A nanobody against a lipoyl-binding domain

An exposed β-strand offers backbone amides and carbonyls that a partner can satisfy only by lying in close register, with side chains that suit the neighbouring surface. Here that surface mixes aliphatic and charged groups, and belongs to a lipoyl-binding domain-containing protein from Actinomycetota. Computation supplies every structure and every verdict on binding that follows; none comes from experiment.

Target sequence: MAIDITVPDISGEPAEVYLSEWLVGVGDEVAEGASIAVIEADKAQVEIITPSAGRVVTLHAQPDDQIRVGQVIAVLESP

Starting nanobody: QVKLEESGGGSVQAGGSLRLSCAASGHIDNMERMGWFRQVPGKEREGVARISVRDGSTWYADSVRDRFTISQDNAKNTVYLQMNSLKLEDTAIYYCTLRRLQLDGGLARITVWGQGTQVTVSS

Computed backbone of the complex, before any changes:
Amino acid sequence: MAIDITVPDISGEPAEVYLSEWLVGVGDEVAEGASIAVIEADKAQVEIITPSAGRVVTLHAQPDDQIRVGQVIAVLESP
Amino acid sequence: QVKLEESGGGSVQAGGSLRLSCAASGHIDNMERMGWFRQVPGKEREGVARISVRDGSTWYADSVRDRFTISQDNAKNTVYLQMNSLKLEDTAIYYCTLRRLQLDGGLARITVWGQGTQVTVSS
């Protein structure tokens, strides 16, 4: 079962949203509620959290990429 | 959306004390903790102290343990950093931080930083 990880809405209107780093790599198993990426939005640093356990299958962005709310940046597979 | 107002920085002689304050306002729903980081010019930012809003538990970097004390006033959404026995190496920009959990708009942990306040320790 594929789980799409999307960029969260950091409330308001951030000027630009960028991927700062991945906290996981392809093939990693992650638990429900784990932080998988760090993004930057203006003066906030945000950790994207997975809603469920899974294995990382794909990462669709690289550090320093500009990304936008709702963009799929990773795909997990449920166990 | 979160606003952090820092105060209390300044210059002090080694061995002296300062008390930093940081008041949080705005979108602070589901706040988990507040704390302080510092950055010495030419070095990476380092964590100094933090306090959990829920249970009051604290953490301190080894370099400041027993000299700095973090505390909170939940009624004012304010944290304080009492800095005693200050050393030259404590000279840095001190940043207030706030961490909250976002449930609406996508699940995330959001960390917000203040503008920083300068602390200068001289001999």

Numbering is sequential along each chain, without an antibody numbering scheme. The site comprises the target's strand from A44 to T50, flanked by K43 and P51, and a loop containing P8, D9, I10 and S11.

The nanobody's CDR3 runs antiparallel to this strand, with L107, R109 and T111 pairing backbone to backbone with target I49, E47 and Q45, respectively. Binder L107 and R109 also rest against I49, A108 against P8, and I110 against I10 and V46. Binder R99 forms a salt bridge with E47, Q102 and G105 hydrogen-bond to the D9 backbone, and framework Q1 touches S11. Each round makes a substitution in the running best, initially this design.

1. With Q102->S in CDR3, the modelled interface deteriorates. The glutamine hydrogen-bonds to the backbone of target D9, whereas serine, probably too short, only grazes that residue. Binder G105 also loses its bond to D9. New hydrogen bonds from binder R100, D104 and W113 to target I10, D9 and K43, respectively, do not compensate, and glutamine stays.

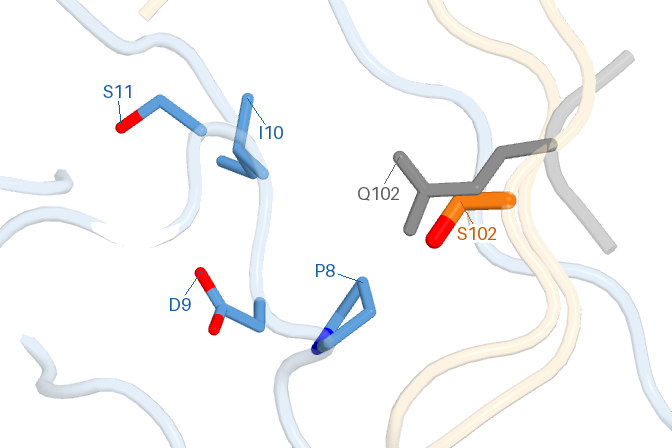
Q102->S beside target P8, D9, I10 and S11, with the old side chain gray, the new one orange and target residues blue. Each close-up shows one of several predicted models, with close polar atoms joined by dashes; the description keeps to bonds found in a majority of the models.

2. L107->A leaves predicted binding about the same. Alanine keeps both the backbone hydrogen bond and the packing with target I49, which suggests that the main chain matters more here than the reach of the side chain. Leucine is retained.

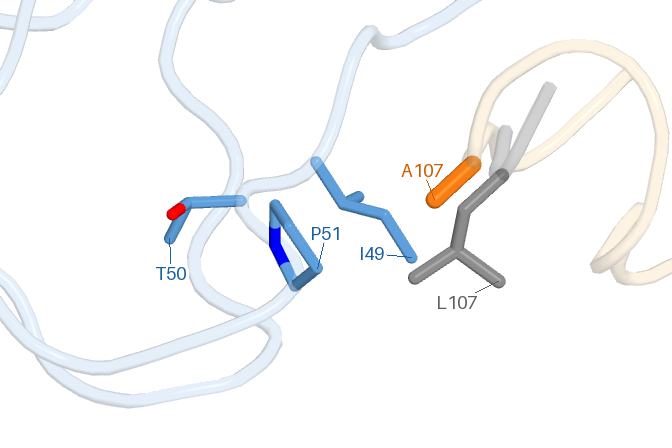
L107->A beside target I49, T50 and P51.

3. Reversing a CDR3 charge with R99->E makes little difference to the modelled interface. The salt bridge to target E47 disappears, and glutamate finds no lasting partner. The ion pair therefore seems dispensable, perhaps because water competes well for exposed charges. The running best keeps arginine.

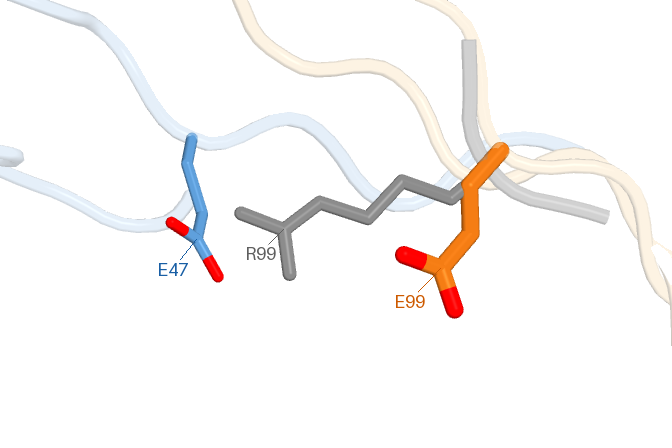
R99->E with target E47.

4. R100->F is predicted to strengthen binding and enters the running best. Neither side chain holds a steady contact with the target, so the effect is presumably indirect, perhaps through the shape of CDR3. Framework W113 now pairs with the backbone of target K43 and lies against K43 and A44. These gains accompany the loss of binder R99's salt bridge, G105's bond to D9 and A108's packing against P8.

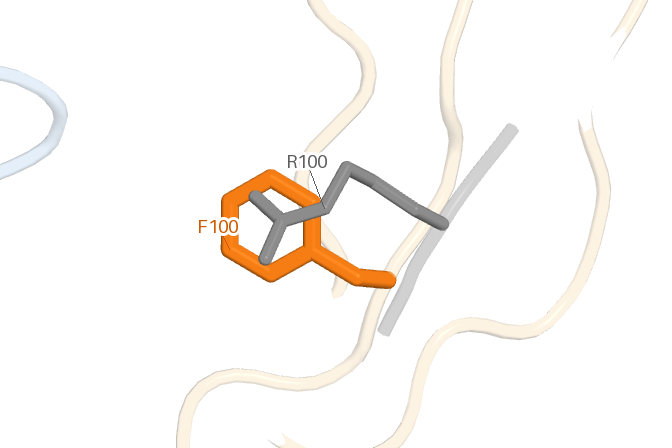
R100->F, with no target residue near enough to be drawn.

5. The modelled interface deteriorates with A108->N. In the running best, this alanine only brushes target P8, V46, E47 and I49. Asparagine presses against P8 and V46, while binder Q102 loses its hydrogen bond to D9. A larger, polar group plausibly fits poorly among these nonpolar neighbours, and it is not kept.

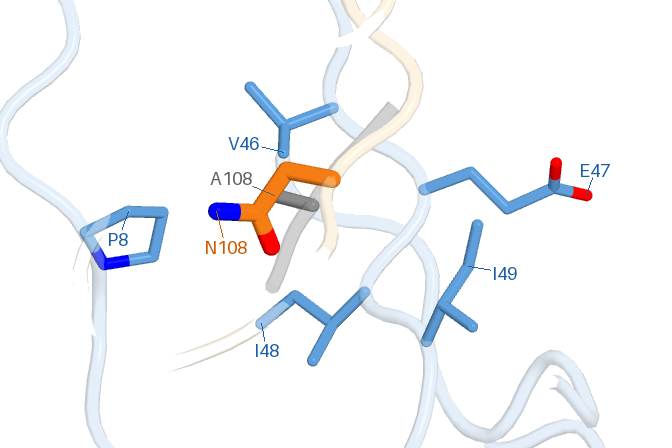
A108->N among target P8, V46, E47, I48 and I49.

6. T111->V is predicted to weaken binding and is set aside. The backbone hydrogen bond to target Q45 survives, so the contacts do not explain the loss. Valine resembles threonine in shape but has a methyl in place of the hydroxyl, suggesting that polarity is useful here.

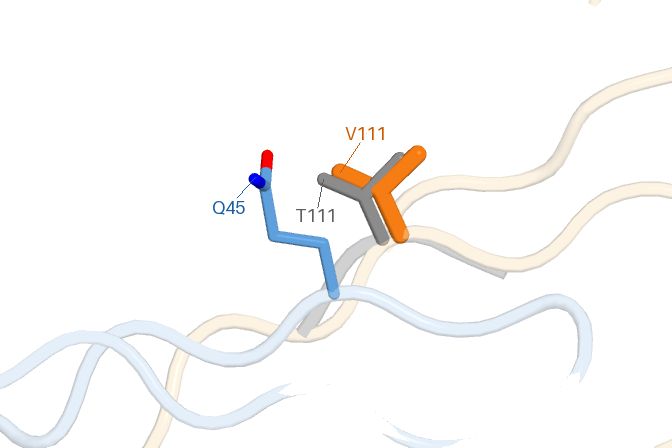
T111->V beside target Q45.

7. Q102->P weakens predicted binding and is dropped. Proline has no hydrogen-bond donor and restricts the backbone, and the link to target D9 vanishes with no replacement at this position. Binder L107 gains contact with P51, but Q1 leaves S11.

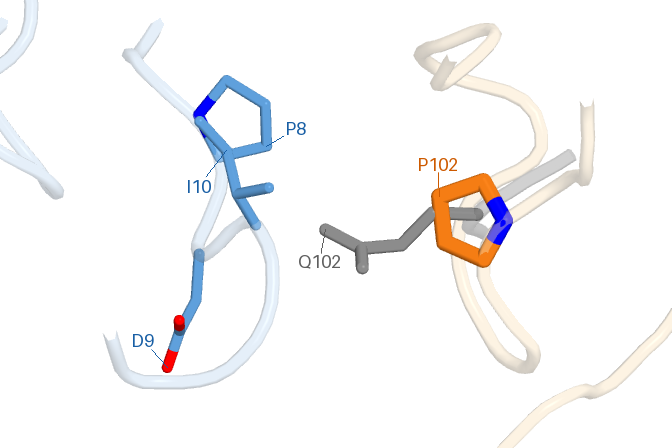
Q102->P near target P8, D9 and I10.

8. With T111->K, the modelled interface deteriorates, and threonine stays. Lysine preserves the backbone bond to target Q45, so again the contacts give no reason. Since lysine is polar, polarity alone cannot be sufficient; its positive charge or its length may be unwelcome.

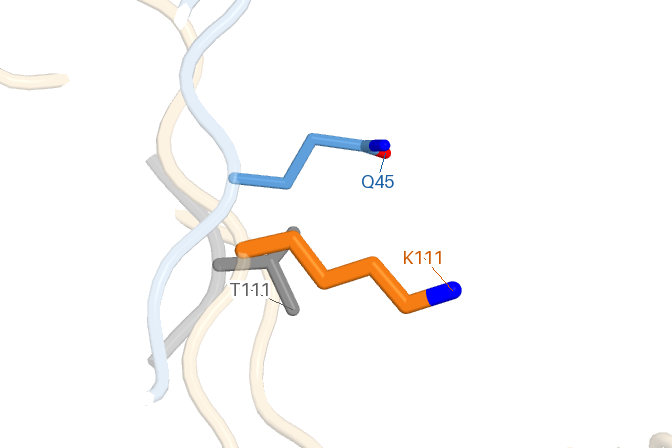
T111->K beside target Q45.

9. Predicted binding holds roughly steady with T111->N. The backbone pairing with target Q45 is unchanged, and a small neutral amide appears to serve as well as the hydroxyl. The running best remains as it was.

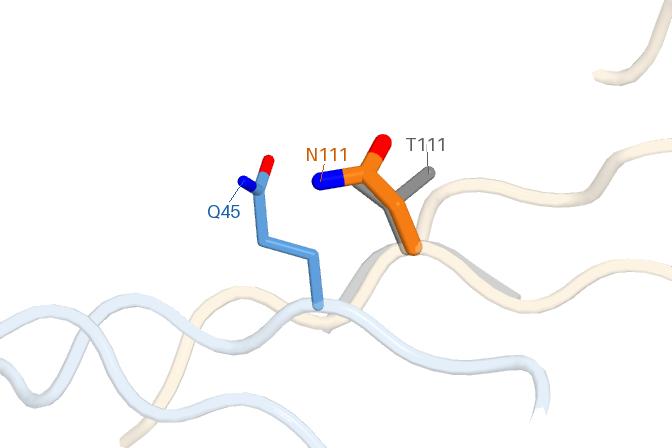
T111->N beside target Q45.

10. T111->D improves the modelled interface and joins F100 in the running best. Aspartate makes the same backbone bond to target Q45, with no new contact. Because the similarly shaped asparagine brings no gain, the negative charge is the likely cause. Longer-range attraction to target K43 is conceivable, although no salt bridge appears.

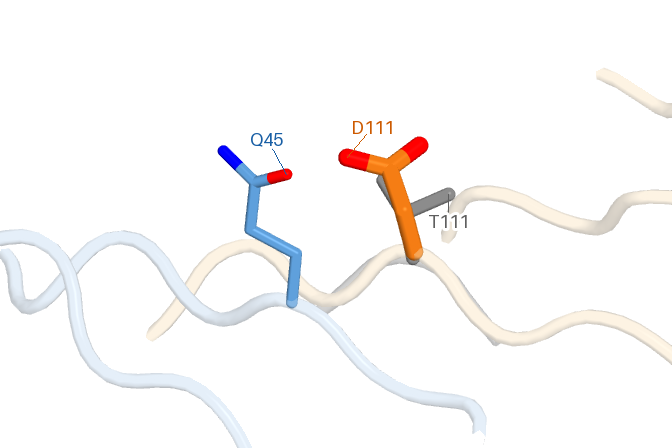
T111->D beside target Q45.

11. L107->I has no clear effect on predicted binding. Isoleucine maintains the backbone bond and packing with target I49 and additionally reaches P51. Together with the alanine variant, this points to a position tolerant of aliphatic size and branching. Leucine stays.

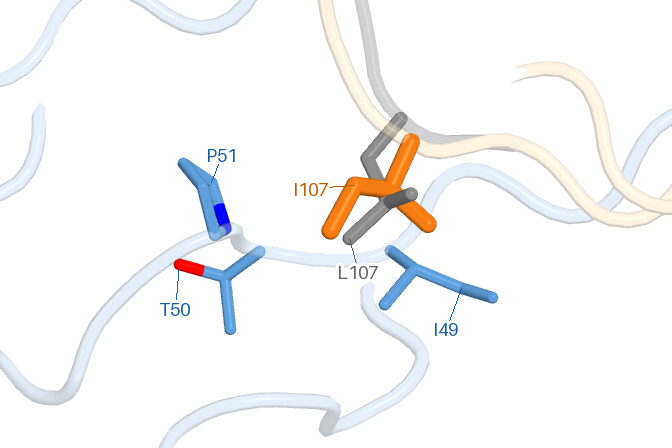
L107->I beside target I49, T50 and P51.

12. The modelled interface improves with D104->T, which is carried forward alongside F100 and D111. Neither residue at this CDR3 position engages the target steadily, but binder G105 regains its backbone bond to D9 and L107 touches P51. Threonine may settle the turn, or removing the carboxylate may ease repulsion from the acidic D9.

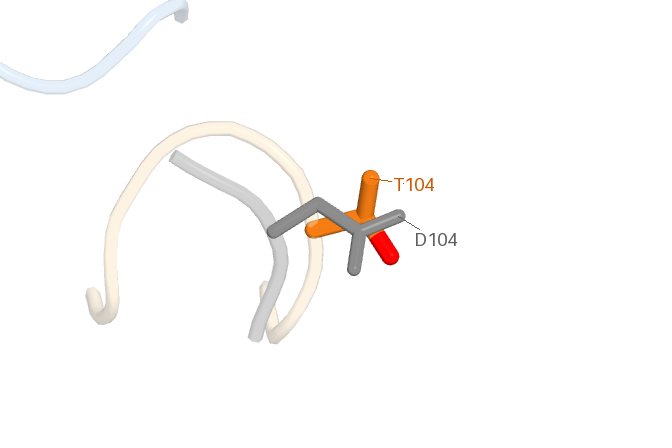
D104->T, with no target residue near enough to be drawn.

13. D111->I is predicted to weaken binding sharply and is discarded. The backbone bond to target Q45 persists, while the salt bridge from binder R99 to E47, present again in the running best, is lost. Round 3 argues against blaming that bridge. More probably, as with valine, a branched hydrocarbon suits this position poorly, and here it also displaces a favorable charge.

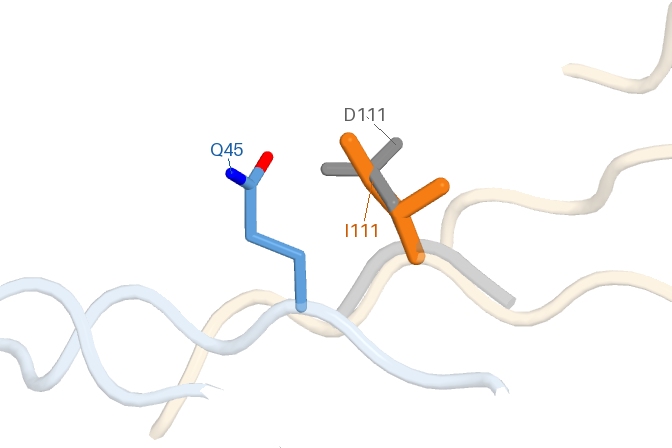
D111->I beside target Q45.

14. With Q102->F, the modelled interface deteriorates, so glutamine remains. The ring lies against target P8 but cannot supply the hydrogen bond to D9. Binder G105 also loses D9, and A108 loses the P8 contact it has recovered in the running best. R109 replaces binder R99 as the salt-bridge partner of E47. Nonpolar contact seems a poor exchange for hydrogen bonding at this loop.

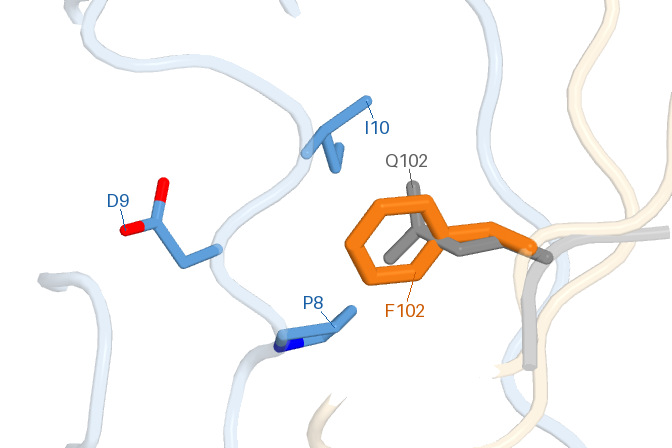
Q102->F near target P8, D9 and I10.

15. D111->E leaves the modelled interface essentially level, and aspartate is kept. Glutamate holds the backbone bond to target Q45, although binder R99 loses its salt bridge, just as with isoleucine. The contrast between those outcomes supports the inference that charge at position 111 matters more than exact length or the bridge.

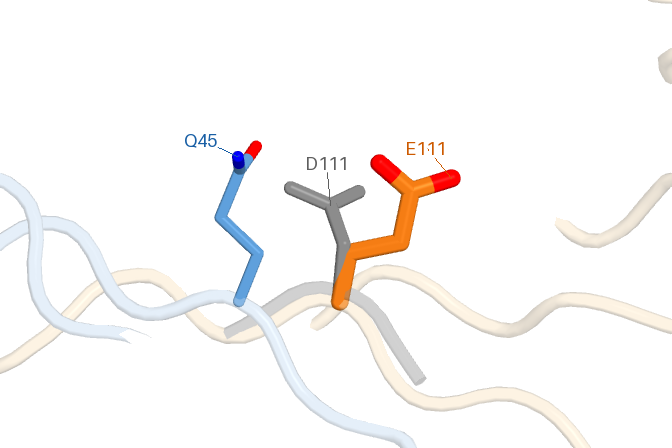
D111->E beside target Q45.

16. Q102->H is predicted to weaken binding and is not adopted. Histidine can donate a hydrogen bond, yet it settles against target P8 without bonding to D9. Binder A108 gains contact with I48, while R99, G105 and L107 lose their links to E47, D9 and P51, respectively. Glutamine's flexible reach appears to matter as well as its polarity.

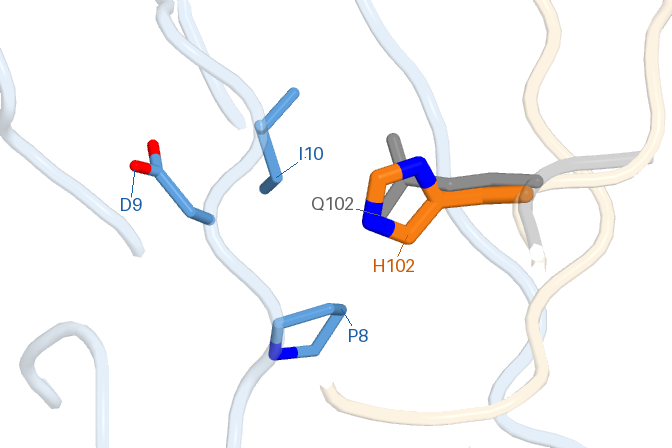
Q102->H near target P8, D9 and I10.

17. The modelled interface deteriorates markedly with L101->P, and leucine stays. This CDR3 leucine makes only glancing contact with target I49, and proline makes no steady contact. Binder G105 loses its bond to D9, and Q1 leaves S11. So large a penalty for so marginal a contact suggests that proline distorts the loop.

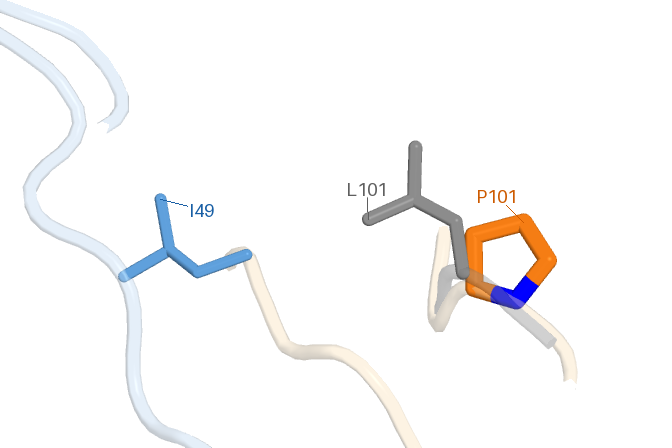
L101->P near target I49.

18. A108->E greatly weakens predicted binding and is rejected. Alanine touches target P8, whereas glutamate contacts both P8 and V46, and the nanobody shifts on the target. Binder Q1, R99 and G105 lose their links to S11, E47 and D9, respectively. Crowding and the cost of placing a charge against nonpolar groups may both contribute.

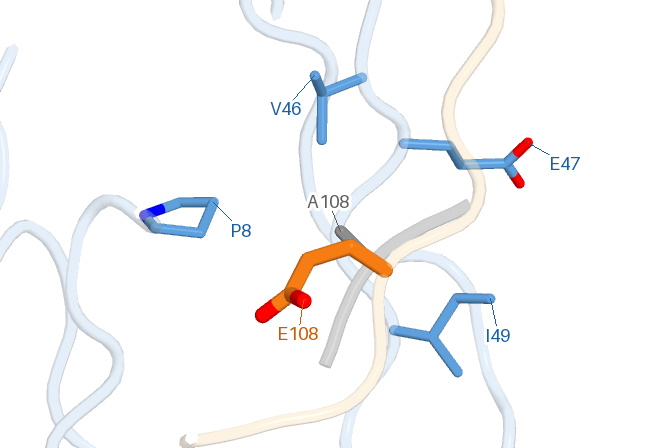
A108->E among target P8, V46, E47 and I49.

19. With A108->I, the modelled interface deteriorates severely, and alanine remains. Isoleucine adds target V46 to the P8 contact, but binder L107 loses its backbone bond to I49 and G105 its bond to D9. The E47 salt bridge passes from binder R99 to R109. Since amide, acid and hydrocarbon all fare worse than alanine, size is the likeliest common problem.

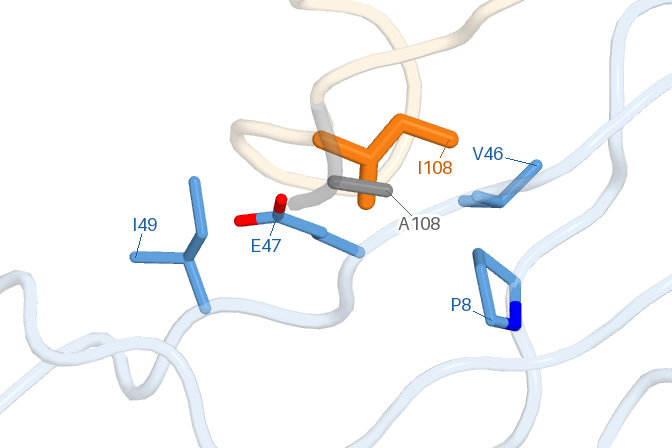
A108->I among target P8, V46, E47 and I49.

The overall best design carries R100->F/D104->T/T111->D. It is predicted to bind far better than the starting nanobody, and its interface is modelled with confidence.

Final nanobody: QVKLEESGGGSVQAGGSLRLSCAASGHIDNMERMGWFRQVPGKEREGVARISVRDGSTWYADSVRDRFTISQDNAKNTVYLQMNSLKLEDTAIYYCTLRFLQLTGGLARIDVWGQGTQVTVSS

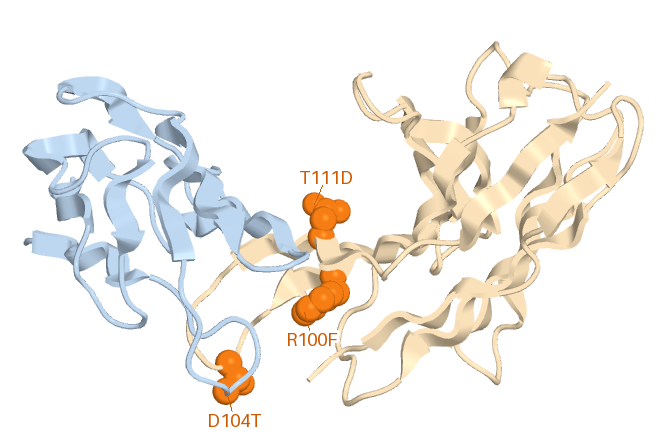
The final complex, with the target pale blue, the binder pale orange and the side chains that differ from the start as orange spheres.

The predictions favor a binder that pairs with the target's strand while holding the backbone of D9. In the final model, binder L107, R109 and D111 hydrogen-bond through their main chains to target I49, E47 and Q45. Framework W113 extends this pairing to K43 and lies against K43, A44 and Q45, while Q115 also hydrogen-bonds to K43. Binder I110 covers V46, and Q102 and G105 secure D9.

Among binder side chains, the models prefer glutamine at 102, a small alanine at 108 facing P8, and either acid at 111. Position 107 accepts alanine, leucine or isoleucine, and the R99 salt bridge appears optional. F100 and T104 are favored without steady contacts of their own, probably through their influence on the loop. The predictions argue against bulk at 108, branched hydrocarbons or lysine at 111, proline at 101, and any replacement at 102 that gives up the hydrogen bond to D9.